Variants of a minibinder against a putative 3-methyladenine DNA glycosylase

The target is a putative 3-methyladenine DNA glycosylase from Actinomycetota, or possibly one domain of it.

Target sequence: MPEPLDLSRSALEVAPDLLGAVLLHRTDEGIVGVRLTEVEAYLGLGEDPGSHAHRRRSPRNAPMFGEPGTVYAYFSYGMHTCVNLVCSPAGTASAVLLRAGEVVVGEELALLRRGPVRPRDLARGPARLAKALGVTLAESGDPMALSFELLPRESPVPIESSARTGVSGEGGDAAFPWRFSIPGDPSVSPYRRAVARRRPDAGGGQPAR

Starting binder sequence: MTREEILAEIDRAEQVRDMLERALRRLRRKSRETGGRDPDVNEDIDWVEAKLERVYAKLAALYAELARQ

Here is the predicted structure of the unmutated complex.
């Protein structure tokens, strides 16, 4: 049997181990499970210019400082939920943004949530993944164990690390190669360079507002 | 399967069928508007038709199982 994943480690250590793992989410509608194929690590104070928690602890980013295994979910662009799993011991901010995967449990429910899209596109991006899983903002700050189960991968998978996608400023540079993906997996989302914005971005490079 | 479980499966599959049938009508309209030359639309039609075939087969099996209860 695979070893349980230890989320009390830094997000940089946890993120590669999440690839190939299956994240199950139970809702009143049923269970959806996603085999994770793309994630990003974000660190905290002074360590990561791309992180919501780079400069200071605030009410908005407080879940990142919580117990390992805390869900940190937030609206991005006023429309879409993005989901992170909090890592590191309480008081130290780090989190893994769940960016993409393949739905392997509950495909019909995921289709109803996402609409009539090809299976590879059901959870191919952070907003799509959160919607396919049925994650709500009300769950932000909750321990995963209330409604999630993380099944470790049963065998090693290939891992590619690269610059984080859509992160503006130096946190999106090659110096922070904290995007982790399974190379060649069709569920991995395309890389997208950050675009200049006319409106202020509310945080670092983690998907904003 | 219990009767309640069969009914729940039917309900879910019928919702999927209805969604895909609506999608197929939209895709076929878009295909006519583009003269059948949009390869992404063509691929989506193929996928939706194949999925619908599987959903129809699932529903037929579930209806038959319900009738045996």
């Amino acid at each position: 049997m695979p070893e349980p994943l230890d989320l009390s480690r830094s997000a940089l250590e946890v993120a590669p181990d999440l690839l190939g793992a299956v994240l199950l989410h139970r809702t009143d509608e049923g269970i959806v499970g996603v085999r994770l194929t793309e994630v990003e690590a974000y660190l905290g104070l002074g360590e990561d210019p791309g992180s919501h928690a780079h400069r200071r602890r605030s009410p908005r980013n407080a879940p990142m400082f919580g117990e390992p295994g805390t869900v940190y979910a937030y609206f991005s662009y006023g429309m879409h939920t993005c989901v992170n799993l909090v890592c590191s011991p309480a008081g130290t901010a780090s989190a893994v943004l769940l960016r993409a995967g393949e739905v392997v449990v509950g495909e019909e429910l995921a289709l109803l949530r996402r609409g009539p899209v090809r299976p590879r596109d059901l959870a191919r991006g952070p907003a799509r993944l959160a919607k396919a899983l049925g994650v709500t903002l009300a769950e932000s700050g909750d321990p995963m164990a209330l409604s999630f189960e993380l099944l470790p991968r049963e065998s090693p998978v290939p891992i590619e690390s690269s610059a984080r996608t859509g992160v503006s400023g130096e946190g999106g540079d090659a110096a922070f190669p904290w995007r982790f993906s399974i190379p060649g997996d069709p569920s991995v989302s395309p890389y997208r360079r950050a675009v200049a914005r006319r409106r202020p971005d509310a945080g670092g490079g983690q998907p904003a507002r | 399967m219990t009767r309640e479980e069969i009914l729940a499966e039917i309900d879910r599959a019928e919702q999927v069928r209805d969604m895909l049938e609506r999608a197929l009508r939209r895709l076929r309209r878009k295909s006519r508007e583009t003269g059948g030359r949009d390869p992404d639309v063509n691929e989506d039609i193929d996928w939706v038709e194949a999925k619908l075939e599987r959903v129809y087969a699932k529903l037929a099996a579930l209806y038959a199982e319900l009738a045996r209860q």

All structures and effects on binding described here come from computation, not from measurement.

1. R12A shortens an arginine in the first helix of the starting binder, the initial template. R12 lies against target E108 and L109 and hydrogen-bonds to the backbone of target E29. Predicted affinity decreases sharply, and the change is dropped. The variant has no reliable modelled position on the target, probably because alanine is too small to cover E108 and L109.

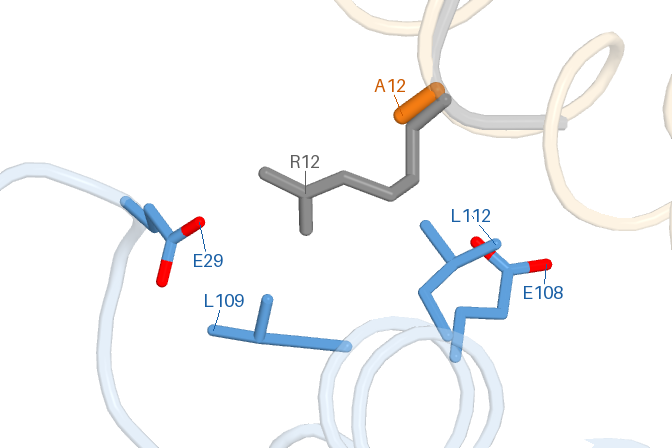
R12A overlaid on the template's pose, with the old side chain in gray, the new one in orange, and target E29, E108, L109 and L112 in blue. In every panel, a dashed line is a polar contact in that particular model; the text goes by what most predictions agree on, which may be fewer bonds.

2. K51F replaces a lysine in the binder's second helix that forms a salt bridge with target E107. The calculation strongly favors this design, which becomes the template. F51 rests on target E107, E108 and L111. Elsewhere, binder L20 now reaches target L111, and binder D40 gains a salt bridge with target R118. Covering the leucine and the glutamates' carbon chains with a ring seems to be worth more than the original charge pair.

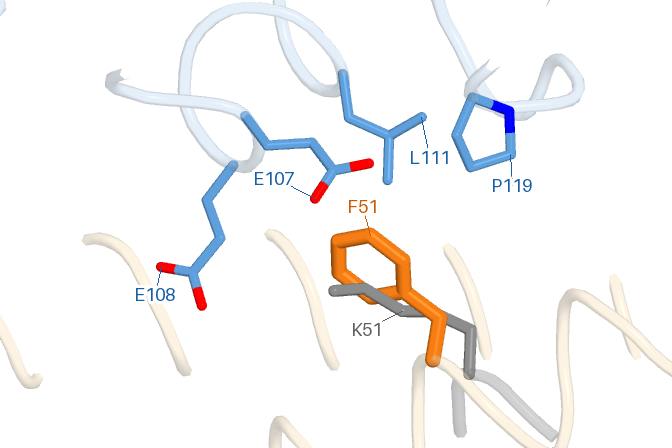
K51F with target E107, E108, L111 and P119.

3. R12L puts leucine in place of the arginine that touches target E108, L109 and the E29 backbone. The change is expected to enhance affinity and is carried forward. L12 gives up the hydrogen bond but stays against E108 and L109. Taken with R12A, this suggests that the position needs nonpolar bulk more than a charge or a hydrogen bond.

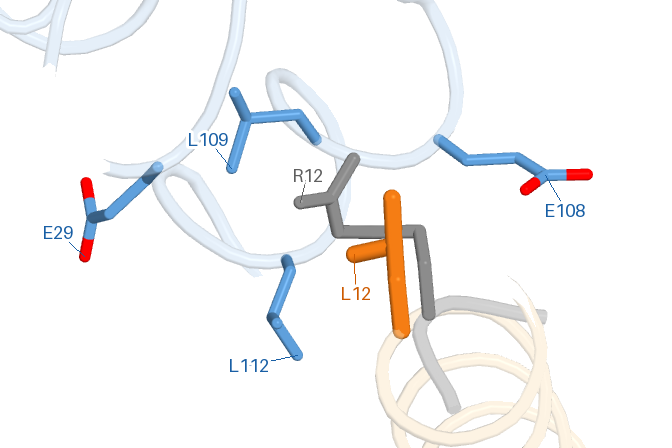
R12L with target E29, E108, L109 and L112.

4. M19F exchanges a first-helix methionine that sits where a target helix gives way to a loop, touching L111, L112, G115 and P116. Predicted affinity decreases greatly, so M19 stays. Phenylalanine meets the same residues, and the contacts alone do not explain the loss. A broad, rigid ring may fit this corner less well than an aliphatic chain.

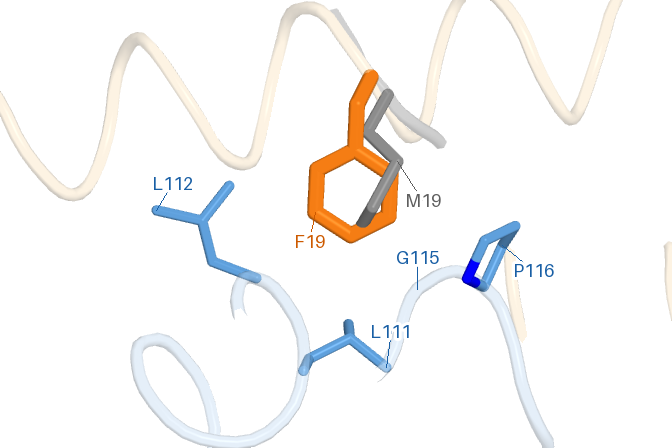
M19F with target L111, L112, G115 and P116.

5. W47H alters the second-helix tryptophan that spans target L111, P116, V117, R118 and P119. This design is strongly disfavored by the calculation and is set aside. No dependable bound arrangement emerges. Histidine's smaller, more polar ring presumably cannot cover the surface that the indole does.

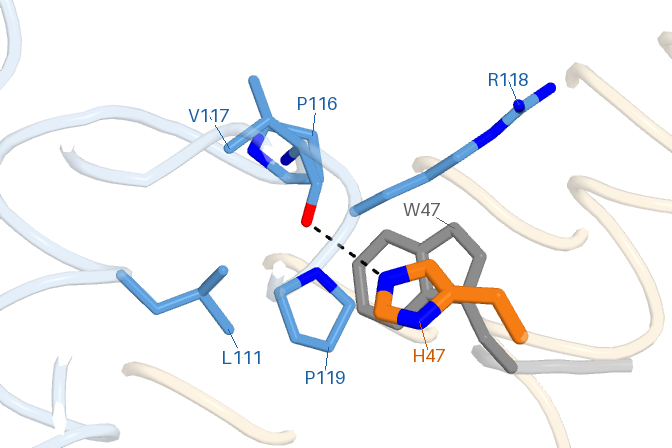
W47H with target L111 and P116 through P119.

6. Q15R+M19L changes two first-helix residues: Q15, which leans on target L112, and M19, which touches target L111, L112, G115 and P116. Predicted affinity is essentially unchanged, and the template is kept. Both new side chains retain their predecessors' partners. Leucine may be a fair substitute for methionine, although opposing effects of the two changes could also cancel.

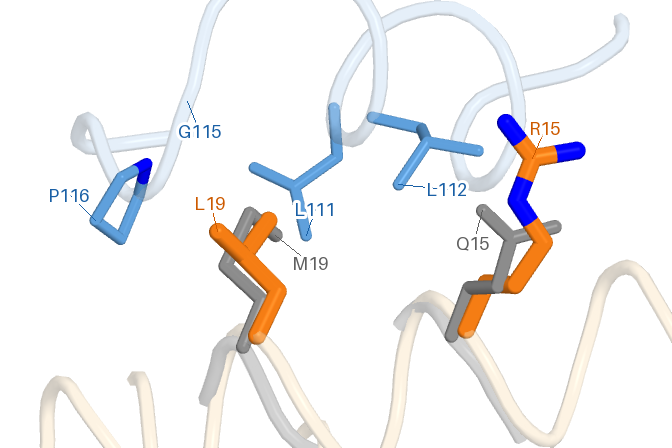
Q15R+M19L with target L111, L112, G115 and P116.

7. Q15L swaps the glutamine beside target L112 for leucine. It is expected to reduce affinity and is not adopted. L15 still touches L112, so the contacts give no clear cause. The position may be partly exposed to water, which would suit a polar tip like that of glutamine or arginine.

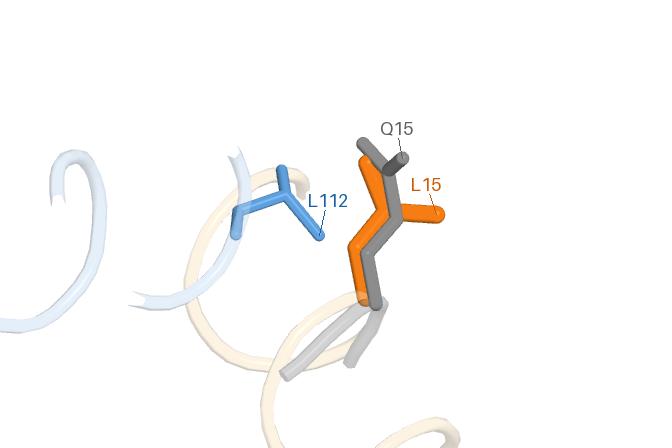
Q15L with target L112.

8. S31A changes a first-helix serine that has no lasting contact with the target. The calculation is about neutral, and the template keeps S31. Alanine also stays clear of the target, which probably explains the indifference. Binder L12 loses its contact with target E108 in this model, at no evident cost.

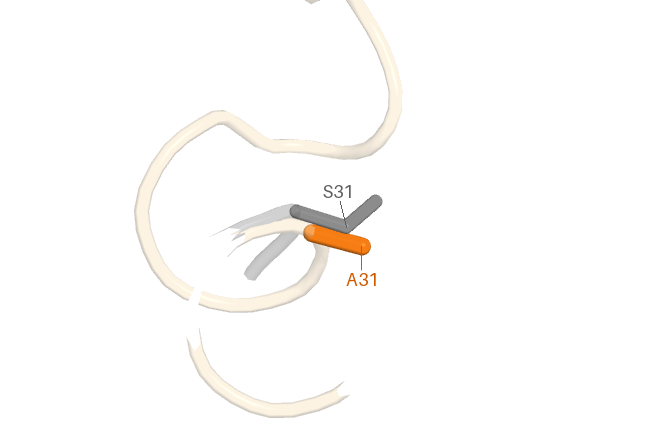
S31A, with no target residue near enough to draw.

9. K58I replaces a second-helix lysine that both lies along target E108 and forms a salt bridge with it. Predicted affinity decreases steeply, and K58 is retained. The variant cannot be placed on the target with confidence. A likely reason is that isoleucine has neither the reach nor the positive charge to pair with the glutamate.

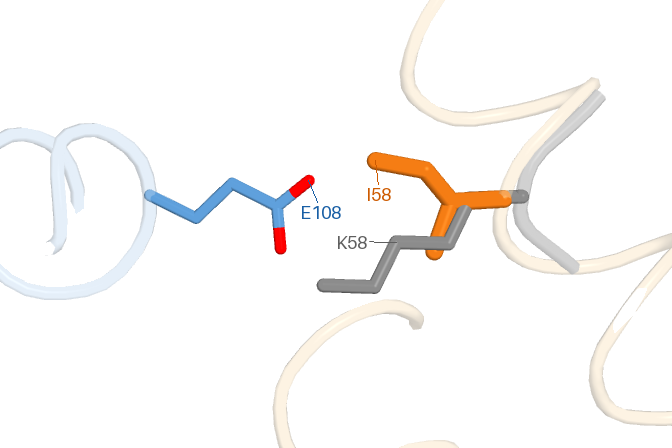
K58I overlaid on the template's pose, with target E108.

10. R54L substitutes leucine for a second-helix arginine that forms a salt bridge with target E107 in the template. The change is expected to reduce affinity substantially and is discarded. L54 makes no persistent contact with the target. Losing a positive charge near the acidic E107 and E108, with no packing gained in return, may account for the result.

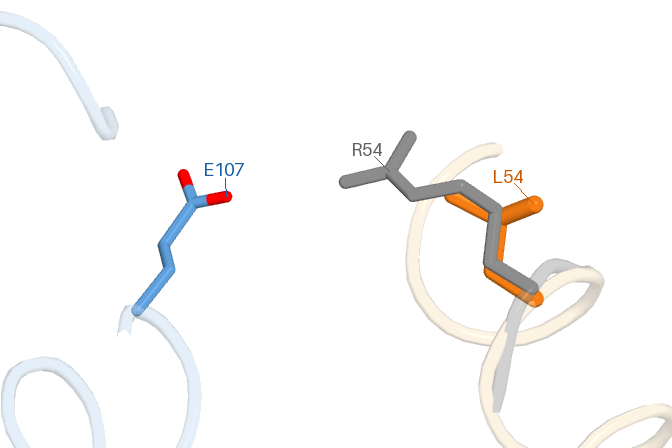
R54L with target E107.

11. Q15W+L20M changes the glutamine against target L112 and the first-helix leucine against target L111. The calculation heavily disfavors the pair, and the template stands. The modelled complex is too uncertain to assign new contacts. Tryptophan might crowd the target helix, or methionine might fill the leucine's space poorly, but the two effects cannot be separated.

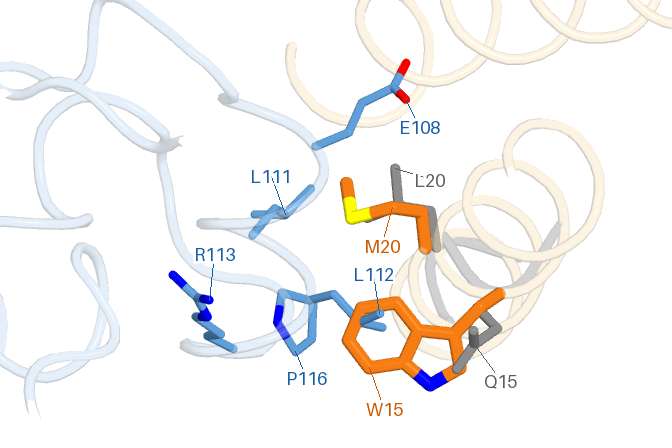
Q15W+L20M overlaid on the template's pose, with target E108, L111, L112, R113 and P116.

12. M19S+K58W replaces both the methionine on target L111, L112, G115 and P116 and the lysine paired with target E108. Predicted affinity decreases by a wide margin, and neither change is kept. The binder finds no convincing position on the target. Serine removes nonpolar bulk and tryptophan removes a complementary charge, so either or both could be responsible.

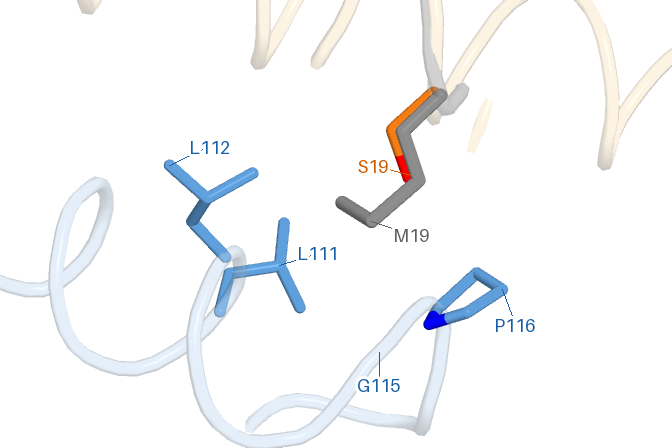
M19S overlaid on the template's pose, with target L111, L112, G115 and P116.

13. W47V puts a small branched side chain where tryptophan covers target L111 and P116 through P119. It is expected to reduce affinity greatly, so W47 remains. The calculation yields no trustworthy complex. Being hydrophobic is apparently not enough here, as valine lacks the indole's reach and flat face.

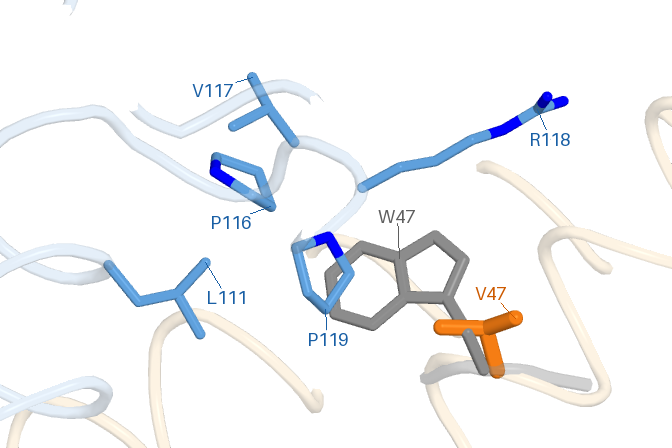
W47V overlaid on the template's pose, with target L111 and P116 through P119.

14. L12M+K58E alters the leucine on target E108 and L109 and the lysine that bridges to target E108. The design is disfavored by the calculation and goes no further. M12 keeps the same partners and binder V16 picks up a contact with target L112, but E58 brings a negative charge close to E108. Repulsion is a plausible cause, though a contribution from L12M cannot be excluded.

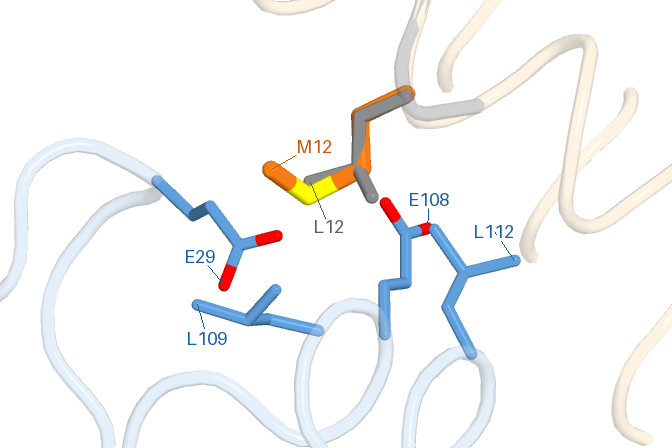
L12M with target E29, E108, L109 and L112.

15. A23E+V55L enlarges a first-helix alanine resting on target P116 and a second-helix valine that only grazes target E108. Predicted affinity increases, and both changes enter the template. E23 stays against P116, while L55 now packs against E108. The longer leucine may fill a gap, and the glutamate may suit the nearby target arginines, but neither change is tested alone. The salt bridge from binder R54 to target E107 disappears, so the cost of R54L may reflect more than that one bond.

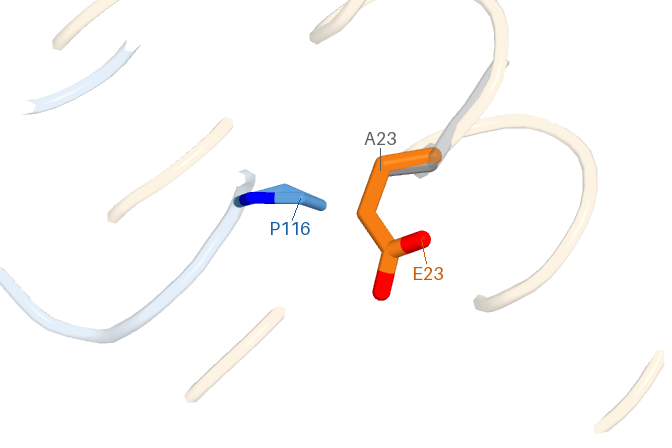
A23E with target P116.

16. W47E introduces an acidic side chain in place of the tryptophan lying across target L111, P116, V117, R118 and P119. The calculation strongly disfavors it, and the template is unchanged. No well-defined binding mode is predicted. Glutamate could in principle pair with R118, but that seems unable to make up for the ring's broad packing.

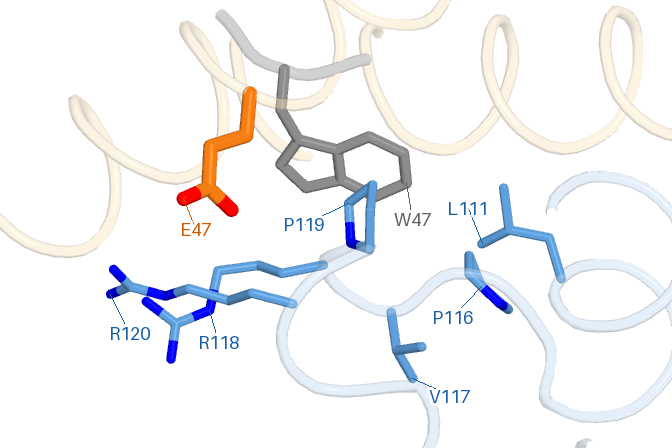
W47E with target L111 and P116 through R120.

17. A13N+W47I changes a first-helix alanine in marginal contact with target E108, along with the tryptophan on target L111 and P116 through P119. Predicted affinity decreases sharply, and the pair is left out. The binder's placement is too doubtful to show contacts. The other substitutions at position 47 make loss of the tryptophan the likelier cause, while the effect of A13N is unknown.

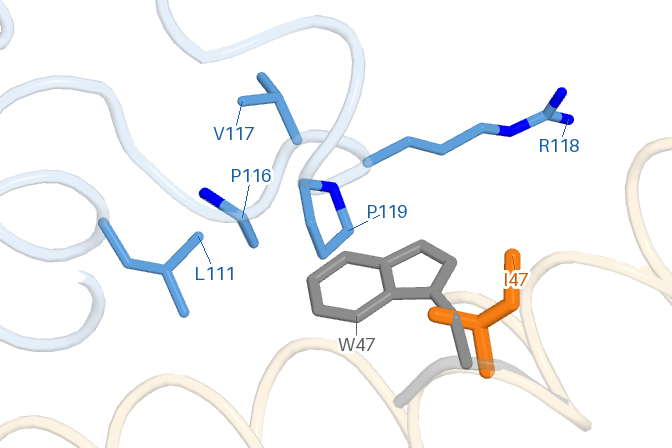
W47I overlaid on the template's pose, with target L111 and P116 through P119.

18. E53A trims a second-helix glutamate that does not consistently touch the target. Predicted affinity stays about level, and the template keeps E53. A53 likewise has no stable target partner, so the position probably matters little to the interface. Binder L20 slips off target L111 without a clear penalty.

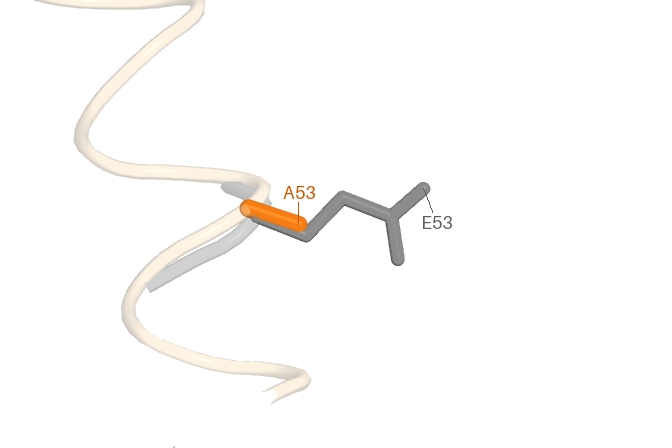
E53A, with no target residue near enough to draw.

The best design overall is design 15, which carries R12L+A23E+K51F+V55L. Its interface is modelled with confidence, and its predicted affinity is far higher than that of the starting binder.

Final binder sequence: MTREEILAEIDLAEQVRDMLERELRRLRRKSRETGGRDPDVNEDIDWVEAFLERLYAKLAALYAELARQ

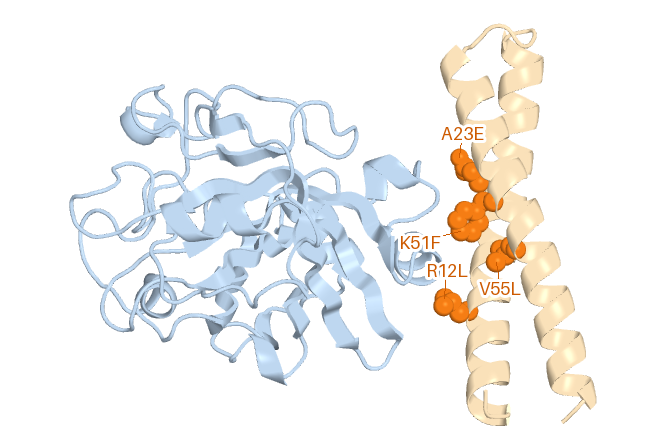
The whole final complex, with the target in pale blue, the binder in pale orange, and the side chains that differ from the start as orange spheres.

The predictions favor a binder that covers the target's E107 to L112 helix and the following loop with nonpolar side chains, bordered by complementary charges. Binder W47 appears central, since no smaller replacement is tolerated. Along the target helix, the calculation prefers phenylalanine at binder position 51 and leucine at 12 to the original basic residues, even beside glutamates. Binder V16, L20 and L55 extend this packing, with L55 supported only in combination with E23. Position 19 suits methionine, or possibly leucine, and position 15 seems to suit a long side chain with a polar tip.

At the borders, the favored design keeps binder K58 paired with target E108 and retains R54. Its acidic D40, E43 and D44 gather around target R118, with E43 also reaching target R120, although these binder positions are never varied. The predictions argue against shrinking position 47 or 12, placing phenylalanine at 19 or leucine at 15, and giving up the positive side chains at 54 and 58.